A protein surface that mixes exposed leucines with acidic side chains and backbone amides sets its partner a double task: to cover the hydrocarbon, and to replace the water stripped from the polar groups. The site here, on a nucleotide-binding universal stress protein (UspA family) from Helcobacillus, spreads this mixture over a helix, a strand and neighbouring loops. The binder is an antibody Fv. All structures are models, and every effect on binding is a prediction drawn from them.

Target sequence: MSIVVGYIPTAEGDAALGAALAWAESSGSSVVIANLQRGSSPDPRHATADQLESARARGTEAGLSVAVRTVQVPEDVSTSTGLIRLVEEEGADALTIGVRRNREFAPHLLGSTVQHILLDAPCDVLVA

Starting design: VH: QVQLQHSGGGLEQPGGSLRISCAASGFGFGLNIMSWVRQAPGKGLQWVSTIIAAIDTTHYADSVRGRFTVSRDTSKNMVYLQMNSLRVEDTALYYCVKLVSQIYFWGQGTLVTVSS VL: DIQMTQSPATLSVSPGETVTLSCRASQSVDKYVAWYRHKAGQAPMILVSGGSNRVSGAPARFSGSGYGTEFTLTITSLQSEDFAVYYCLQFLLFLSTFGQGTKVEVK

This is the structural model for those sequences.
């Protein structure tokens, strides 16, 4: 049984990782940290190797099986599509993602990325 | 196996209150997107409310807004519909449903009857 | 709210016929429409989701098509169990809405 985490090095991404690690601990599941990178250009929002190792270490220090997958996503493919493809490839039983929440919740707060994942992912999704 | 078990239906008078509930089993993280759908006698299916638990968002059909409240208890994998200020037109078979991968999974329904 | 309008309201047909049911959304819902068959006393049975994808377990005689605002369900060679009410619903905005239903009844 495996859990995929859509990880970015932000408070939201760390919350999604924490949720995945908590679930993995209670269920005996493994965790896959998904590091999706769109395009070929460097992006300061992408996780560094040190950030990815720190994220992995949180789980392995708790005795969990954790892997990191870096996946290059073509520029014309959405991050949500890339993440759904990874979930399918891994045969994951669950997916965790982070959402930035702010004071102005509107009907479209979820946006196309979160909405796409919630509607199309082939597993249960936890939004942290 | 995915299962949704209903409880709490029954008979109530106009103006009264009733709570119905739905227990989920066989789901991974529980109750991320859950909805209530109803069918009044001789009528079609009508969406009532949705709860998106991960972001604490609820939505209601206009006909029930302000009278019904959907909620959940994650520790018990339960979804509730609190129905206040009941009207005769709220009489229906109420289904809870869960959306996963473009498919709604349906419970068996519970009957709510509102009459004098 | 997105309005889902089904036509016709009632369809009287004989077993073995091919029928097409229509569903129109008041605004684009992308591919996020599903079709259900509902027989009295049973939970609704999903037939098609994502506009055109027949769900596992649904009989091969059902096919769906559509995108945006116009959606159809085609039933080839109607069987006795197909005399029922059919609903389309949209699930794009998490504010799912159902069409009013099309009743398919024996002529």
């Amino acid at each position: 049984m495996s859990i995929v985490v859509g990880y970015i090095p932000t408070a939201e991404g760390d919350a999604a990782l924490g949720a995945a690690l908590a679930w993995a601990e209670s269920s005996g599941s493994s965790v896959v940290i998904a590091n999706l990178q769109r395009g070929s250009s460097p992006d300061p929002r992408h996780a560094t190797a040190d950030q990815l190792e720190s994220a992995r270490a949180r789980g392995t220090e708790a005795g969990l099986s954790v892997a990191v997958r870096t996946v290059q996503v073509p520029e014309d493919v959405s991050t949500s599509t890339g993440l759904i493809r990874l979930v399918e490839e891994e045969g994951a039983d669950a997916l965790t993602i982070g959402v930035r929440r702010n004071r102005e919740f509107a009907p479209h707060l979820l946006g196309s990325t979160v909405q796409h994942i919630l509607l199309d992912a082939p597993c249960d999704v936890l939004v942290a | 196996q995915v299962q949704l078990q209903h409880s709490g239906g029954g008979l109530e008078q106009p103006g009264g209150s009733l709570r119905i509930s739905c227990a989920a089993s066989g789901f991974g993280f529980g109750l991320n997107i859950m909805s209530w759908v109803r069918q009044a006698p001789g009528k079609g299916l009508q969406w009532v409310s949705t709860i998106i638990a991960a972001i604490d968002t609820t939505h209601y059909a206009d006909s029930v807004r302000g009278r019904f409240t959907v909620s959940r208890d994650t520790s018990k994998n339960m979804v509730y519909l609190q129905m206040n200020s009941l009207r005769v037109e709220d009489t229906a078979l109420y289904y809870c449903v869960k959306l996963v991968s473009q498919i709604y999974f349906w419970g068996q329904g519970t009957l709510v009857t509102v009459s004098s | 709210d997105i309005q889902m309008t089904q036509s016709p309201a009632t369809l009287s047909v004989s077993p073995g016929e091919t029928v097409t049911l229509s569903c129109r959304a008041s605004q684009s819902v992308d591919k996020y429409v599903a079709w259900y068959r509902h027989k009295a006393g049973q939970a609704p049975m999903i037939l098609v989701s994502g506009g055109s994808n027949r769900v596992s377990g649904a009989p091969a005689r059902f096919s769906g098509s559509g995108y945006g605002t116009e959606f159809t369900l085609t039933i080839t060679s109607l069987q006795s169990e197909d005399f029922a009410v059919y609903y389309c619903l949209q699930f794009l905005l998490f504010l799912s809405t159902f069409g009013q239903g099309t009743k398919v009844e024996v002529k």

Heavy- and light-chain residues carry the prefixes H: and L:, numbered sequentially along each chain; target residues have no prefix. Each variant is made from the working design, the best so far, and replaces it only if predicted to be better.

With H:I55V in CDR-H2 and L:Y32W in CDR-L1, predicted binding is reduced. H:I55 normally rests on L110, while L:Y32 covers L119 and D120 and hydrogen-bonds to D120. Valine has less reach and tryptophan lacks the hydroxyl, but the variant cannot be placed reliably on the target, so the cause is uncertain.

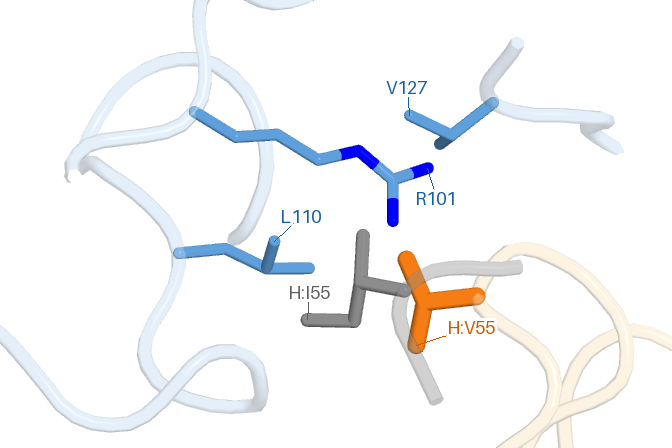
H:I55V, with the old side chain gray, the new one orange, and target residues R101, L110 and V127 blue. Only one of the repeated predictions is pictured each time, with dashes for its possible hydrogen bonds; a bond that most other predictions lack is treated as absent in the text.

L:L92N, in CDR-L3, leaves predicted binding unchanged. The leucine hydrogen-bonds through its backbone to Q115 on the helix, and asparagine also bonds to Q115, apparently an even exchange.

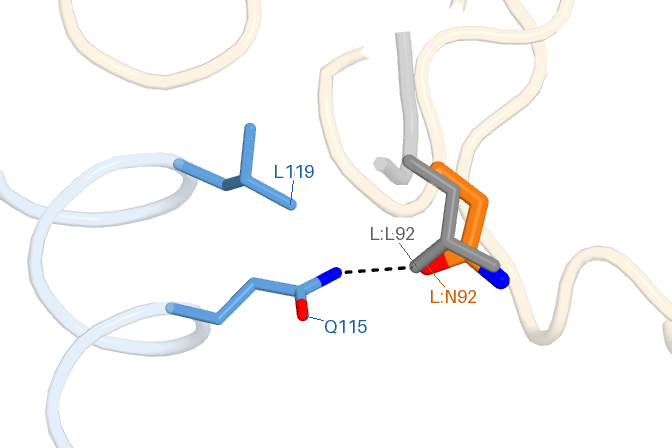
L:L92N beside Q115 and L119.

Combining H:G28R in CDR-H1 with H:A54I in CDR-H2 sends computed binding down. Arginine lies against W23, which glycine only grazed. Isoleucine keeps alanine's contact with V127, reaches L110 and makes a backbone hydrogen bond to R101. However, the salt bridge between H:K98 and D124 is lost, which may outweigh the extra packing.

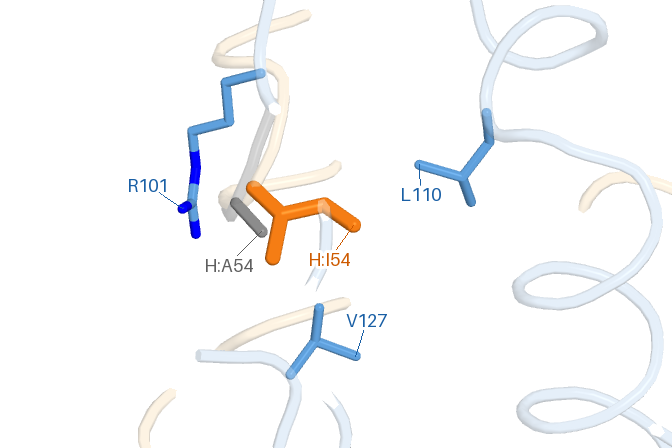
H:A54I near R101, L110 and V127, with the old binder overlaid on the new pose.

H:F27L in CDR-H1 and H:I52L in CDR-H2 together have a neutral predicted effect. H:F27 skims D124, and its replacement only brushes M1, D93 and D124; neither H:I52 nor H:L52 makes lasting contact. Little seems to be at stake in these conservative changes.

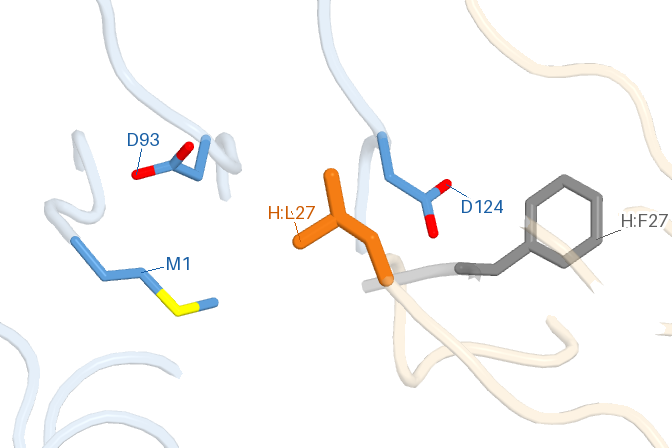
H:F27L near M1, D93 and D124.

With H:Q102G in CDR-H3 and L:S96G in CDR-L3, predicted binding is improved, and both enter the working design. H:G102 gives up glutamine's hydrogen bond to D120 but keeps the main-chain bond to L119. Neither L:S96 nor L:G96 steadily touches the target. Elsewhere H:F29 leaves L126, the H:G30 backbone bonds to D124, and H:I55 reaches F105 and L118. Glycine's flexibility may let the loops settle more closely, though the two mutations cannot be credited separately.

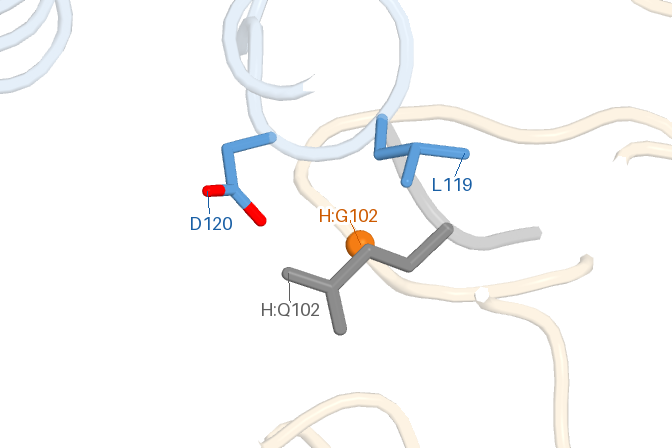
H:Q102G beside L119 and D120.

H:I33T in CDR-H1, paired with H:V100I in CDR-H3, has a strongly negative predicted effect. Threonine loses the contact that H:I33 makes with L118. H:I100 presses on C123, where valine merely skirted A121 and P122. The binder shifts, pulling H:I55 off L118 and V127 and H:L99 off L119. Lost nonpolar contact, added bulk or both could be responsible.

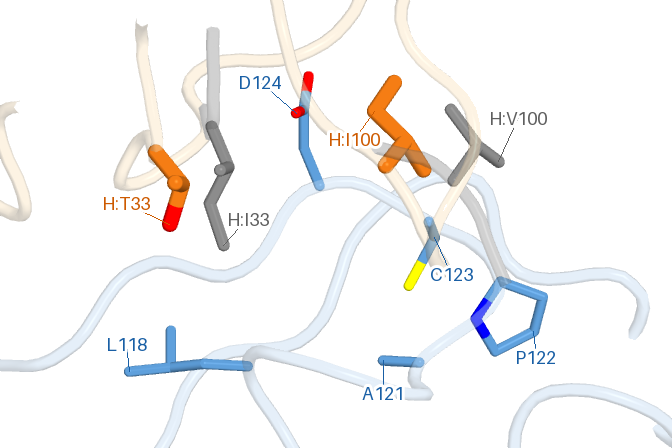
H:V100I and H:I33T with L118 and the stretch from A121 to D124.

L:D30E, in CDR-L1, makes computed binding go up and is carried forward. Aspartate has no stable partner on the target, whereas glutamate hydrogen-bonds to H116. Since the charge is the same, the extra methylene probably supplies the needed reach. L:F94 also gains contact with Q115, while heavy-chain contacts with F105 and P107 fall away.

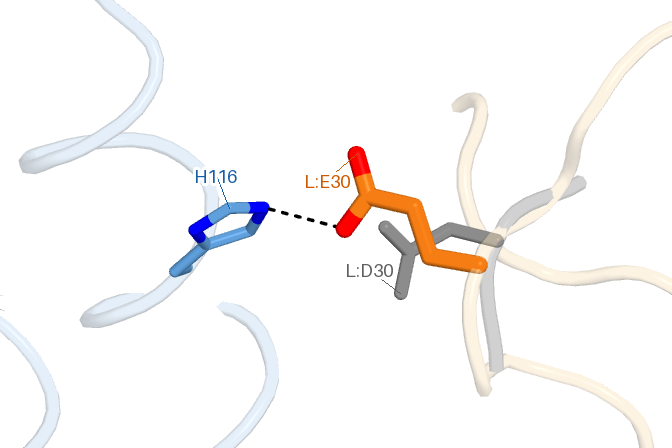
L:D30E beside H116.

The variant carrying L:Y32F and L:L92W is expected to be a weaker binder. Phenylalanine still covers H116, L119 and D120, but has no hydroxyl to offer D120. Tryptophan keeps the backbone bond to Q115 and adds packing along the helix. That gain may not repay the lost polar contacts, which include a bond from H:N32 to the V125 backbone.

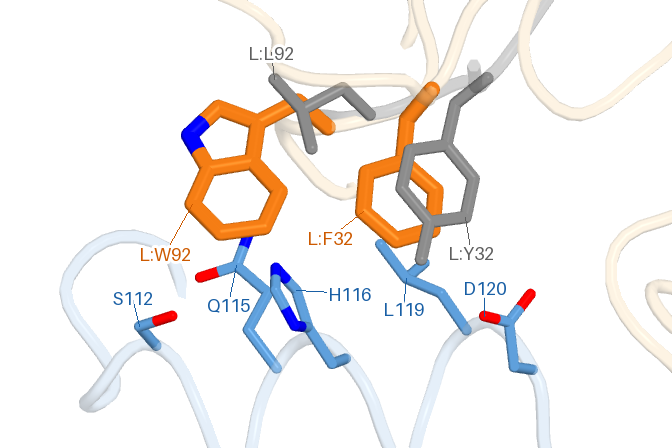
L:Y32F and L:L92W with Q115, H116, L119 and D120.

L:F94Y, in CDR-L3, reduces predicted binding. Phenylalanine nestles among L110, Q115, L118 and L119. Tyrosine instead lies against L109 and L110 and hydrogen-bonds to the L110 backbone; H:I55 also loses L118, and H:V100 loses P122. Satisfying the new hydroxyl appears to draw the ring away from the helix leucines.

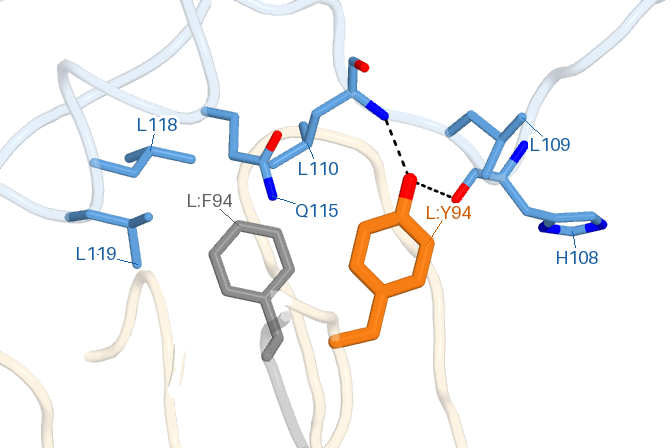
L:F94Y among L109, L110, Q115, L118 and L119.

When H:N32Y in CDR-H1 accompanies L:L92Y, computed binding drops sharply. The asparagine contacts D124 and V125 and bonds to the V125 backbone, whereas tyrosine retains only packing against V125. L:Y92 preserves the backbone bond to Q115. H:I55 and H:V100 again lose L118 and P122, suggesting that one or both rings disturb the wider fit.

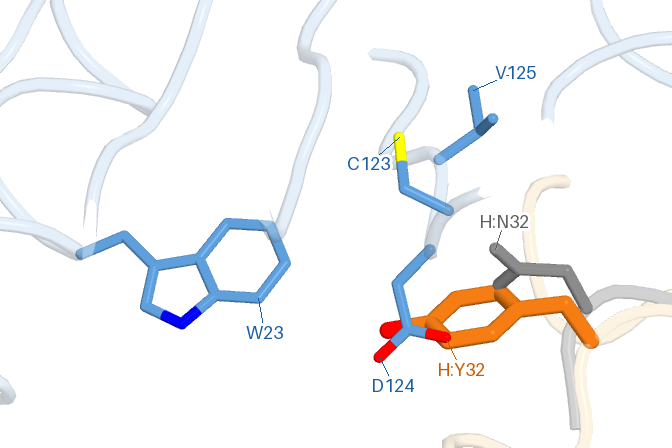
H:N32Y near W23, C123, D124 and V125.

For H:G30N in CDR-H1 with H:S101P in CDR-H3, the predicted effect is strongly negative. The glycine's backbone bond to D124 gives way to a glancing contact between asparagine and V125. Proline sits against A121 and P122 but loses serine's main-chain bond to A121. Both mutations restrict the backbone, and proline has no amide hydrogen, so either could spoil the geometry of these bonds.

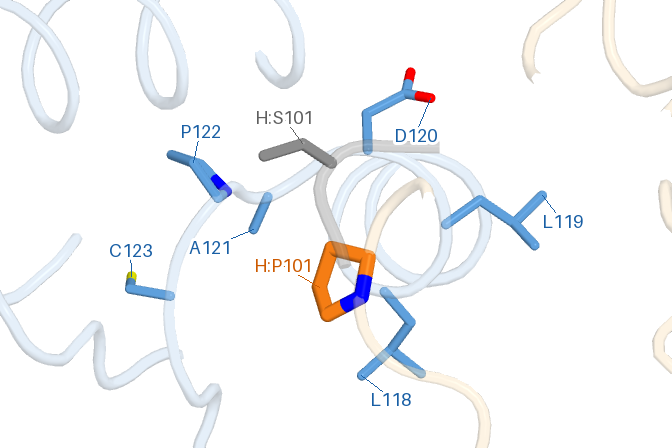
H:S101P beside target residues L118 to C123.

H:F27L with H:S101V lowers computed binding. Leucine loses the faint contact with D124, and valine meets P122 without the main-chain bond to A121. H:N32 and H:V100 also lose packing. The earlier neutral variant containing H:F27L points toward the branched valine as the cause, without proving it.

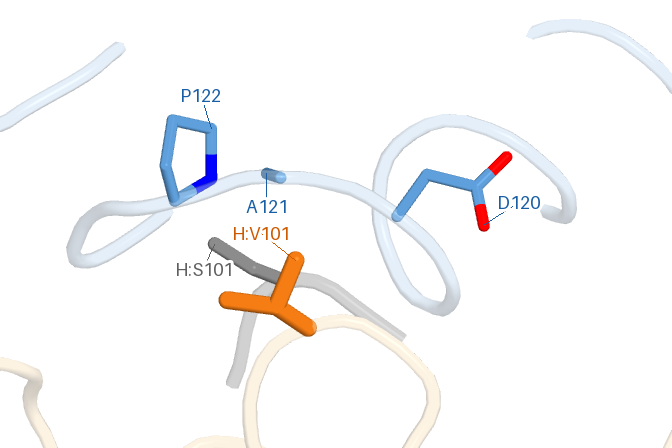
H:S101V near D120, A121 and P122.

Together, L:Y32W and L:L92M are expected to give a weaker binder. Tryptophan covers the same helix residues as tyrosine but makes no hydrogen bond to D120, while methionine keeps the backbone bond to Q115. H:N32 lets go of V125. As with phenylalanine, aromatic coverage alone seems insufficient, although the accompanying mutation clouds the comparison.

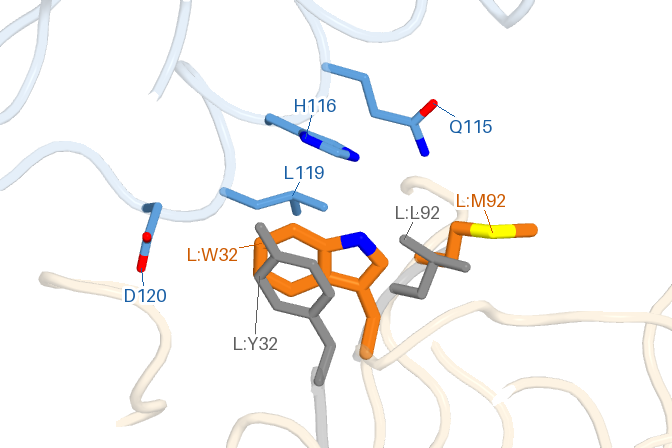
L:Y32W and L:L92M with Q115, H116, L119 and D120.

L:Y32T on its own greatly reduces predicted binding. Threonine has a hydroxyl but is apparently too short to use it here, and all of tyrosine's contacts with H116, L119 and D120 disappear. The binder moves, forming new CDR-H1 contacts but breaking the bond from H:S101 to A121. The tyrosine probably helps position the whole Fv.

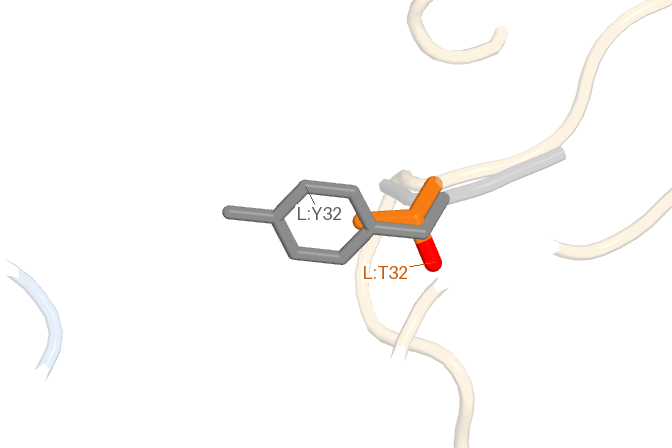
L:Y32T, with the old binder overlaid on the new pose and no target residue near enough to draw.

The predicted effect of H:F27Y with H:S101M is negative. Tyrosine, like phenylalanine, only brushes D124. Methionine leans on P122, H:V100 loses that contact, and the main-chain bond to A121 is absent. Each replacement of H:S101 loses this bond, making it a plausible common cause, though each comes with a second mutation.

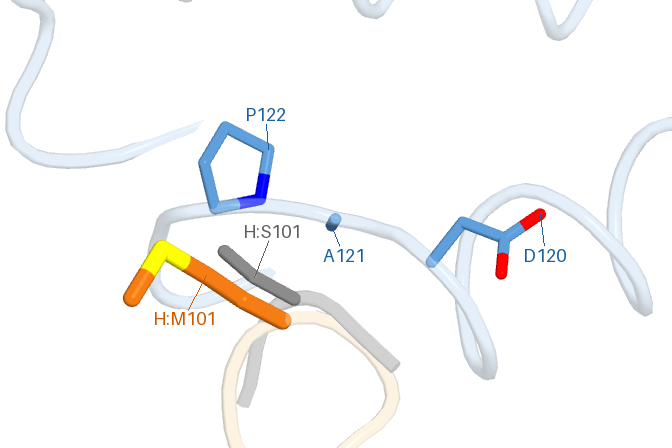
H:S101M near D120, A121 and P122.

With H:I33D alone, computed binding goes down steeply. Isoleucine's contact with L118 vanishes, and aspartate finds no steady partner. A carboxylate is costly to desolvate beside a leucine, and regained heavy-chain contacts with F105 and P107 evidently do not compensate. The threonine variant fits the same preference for hydrocarbon here.

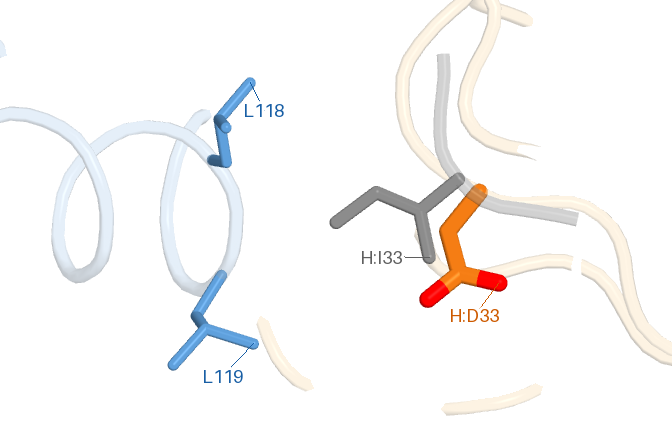
H:I33D beside L118 and L119.

H:I52V in CDR-H2 and L:V33L in CDR-L1 improve predicted binding, and both are kept. H:V52, like the isoleucine, only grazes L118, and neither L:V33 nor L:L33 has a lasting target contact. H:N32 even loses its contacts with D124 and V125, including the hydrogen bond. The contacts do not explain this gain.

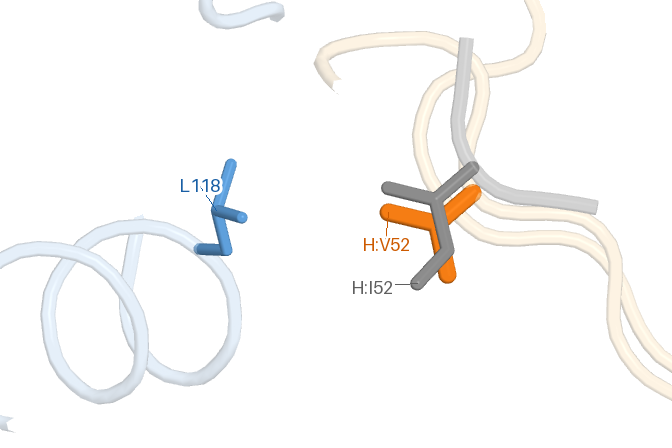
H:I52V near L118.

This variant is the best overall and is expected to be a far stronger binder than the starting design. It carries H:I52V, H:Q102G, L:D30E, L:V33L and L:S96G, and its interface is modelled with confidence.

Final design: VH: QVQLQHSGGGLEQPGGSLRISCAASGFGFGLNIMSWVRQAPGKGLQWVSTIVAAIDTTHYADSVRGRFTVSRDTSKNMVYLQMNSLRVEDTALYYCVKLVSGIYFWGQGTLVTVSS VL: DIQMTQSPATLSVSPGETVTLSCRASQSVEKYLAWYRHKAGQAPMILVSGGSNRVSGAPARFSGSGYGTEFTLTITSLQSEDFAVYYCLQFLLFLGTFGQGTKVEVK

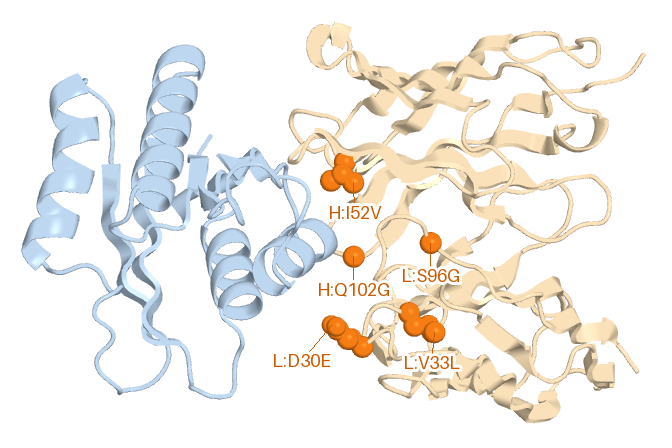
The final complex, with the target pale blue, the binder pale orange, and side chains that differ from the start as orange spheres.

Against this target, the predictions favor nonpolar side chains over the exposed leucines: H:I33 on L118, H:I55 across L110, L118 and V127, H:L99 on L119, and L:F94 among L110, L118 and L119. H:A54 and H:V100 extend this cover to V125 and P122. The helix's polar groups are best met by partners of suitable reach: glutamate at L:30 for H116, lysine at L:31 for a salt bridge to D120, and tyrosine at L:32, supplying both a ring and a hydroxyl. Backbone hydrogen bonds complete the interface, from L:L92 to Q115 and from the small residues H:G30, H:S101 and H:G102 to D124, A121 and L119, respectively.

The predictions disfavor polar residues at H:33, a hydroxyl on L:F94 and replacement of L:Y32. Less directly, they also argue against bulkier residues at H:30, H:32 and H:101. Added packing appears to be a poor bargain here when it costs an existing hydrogen bond or salt bridge.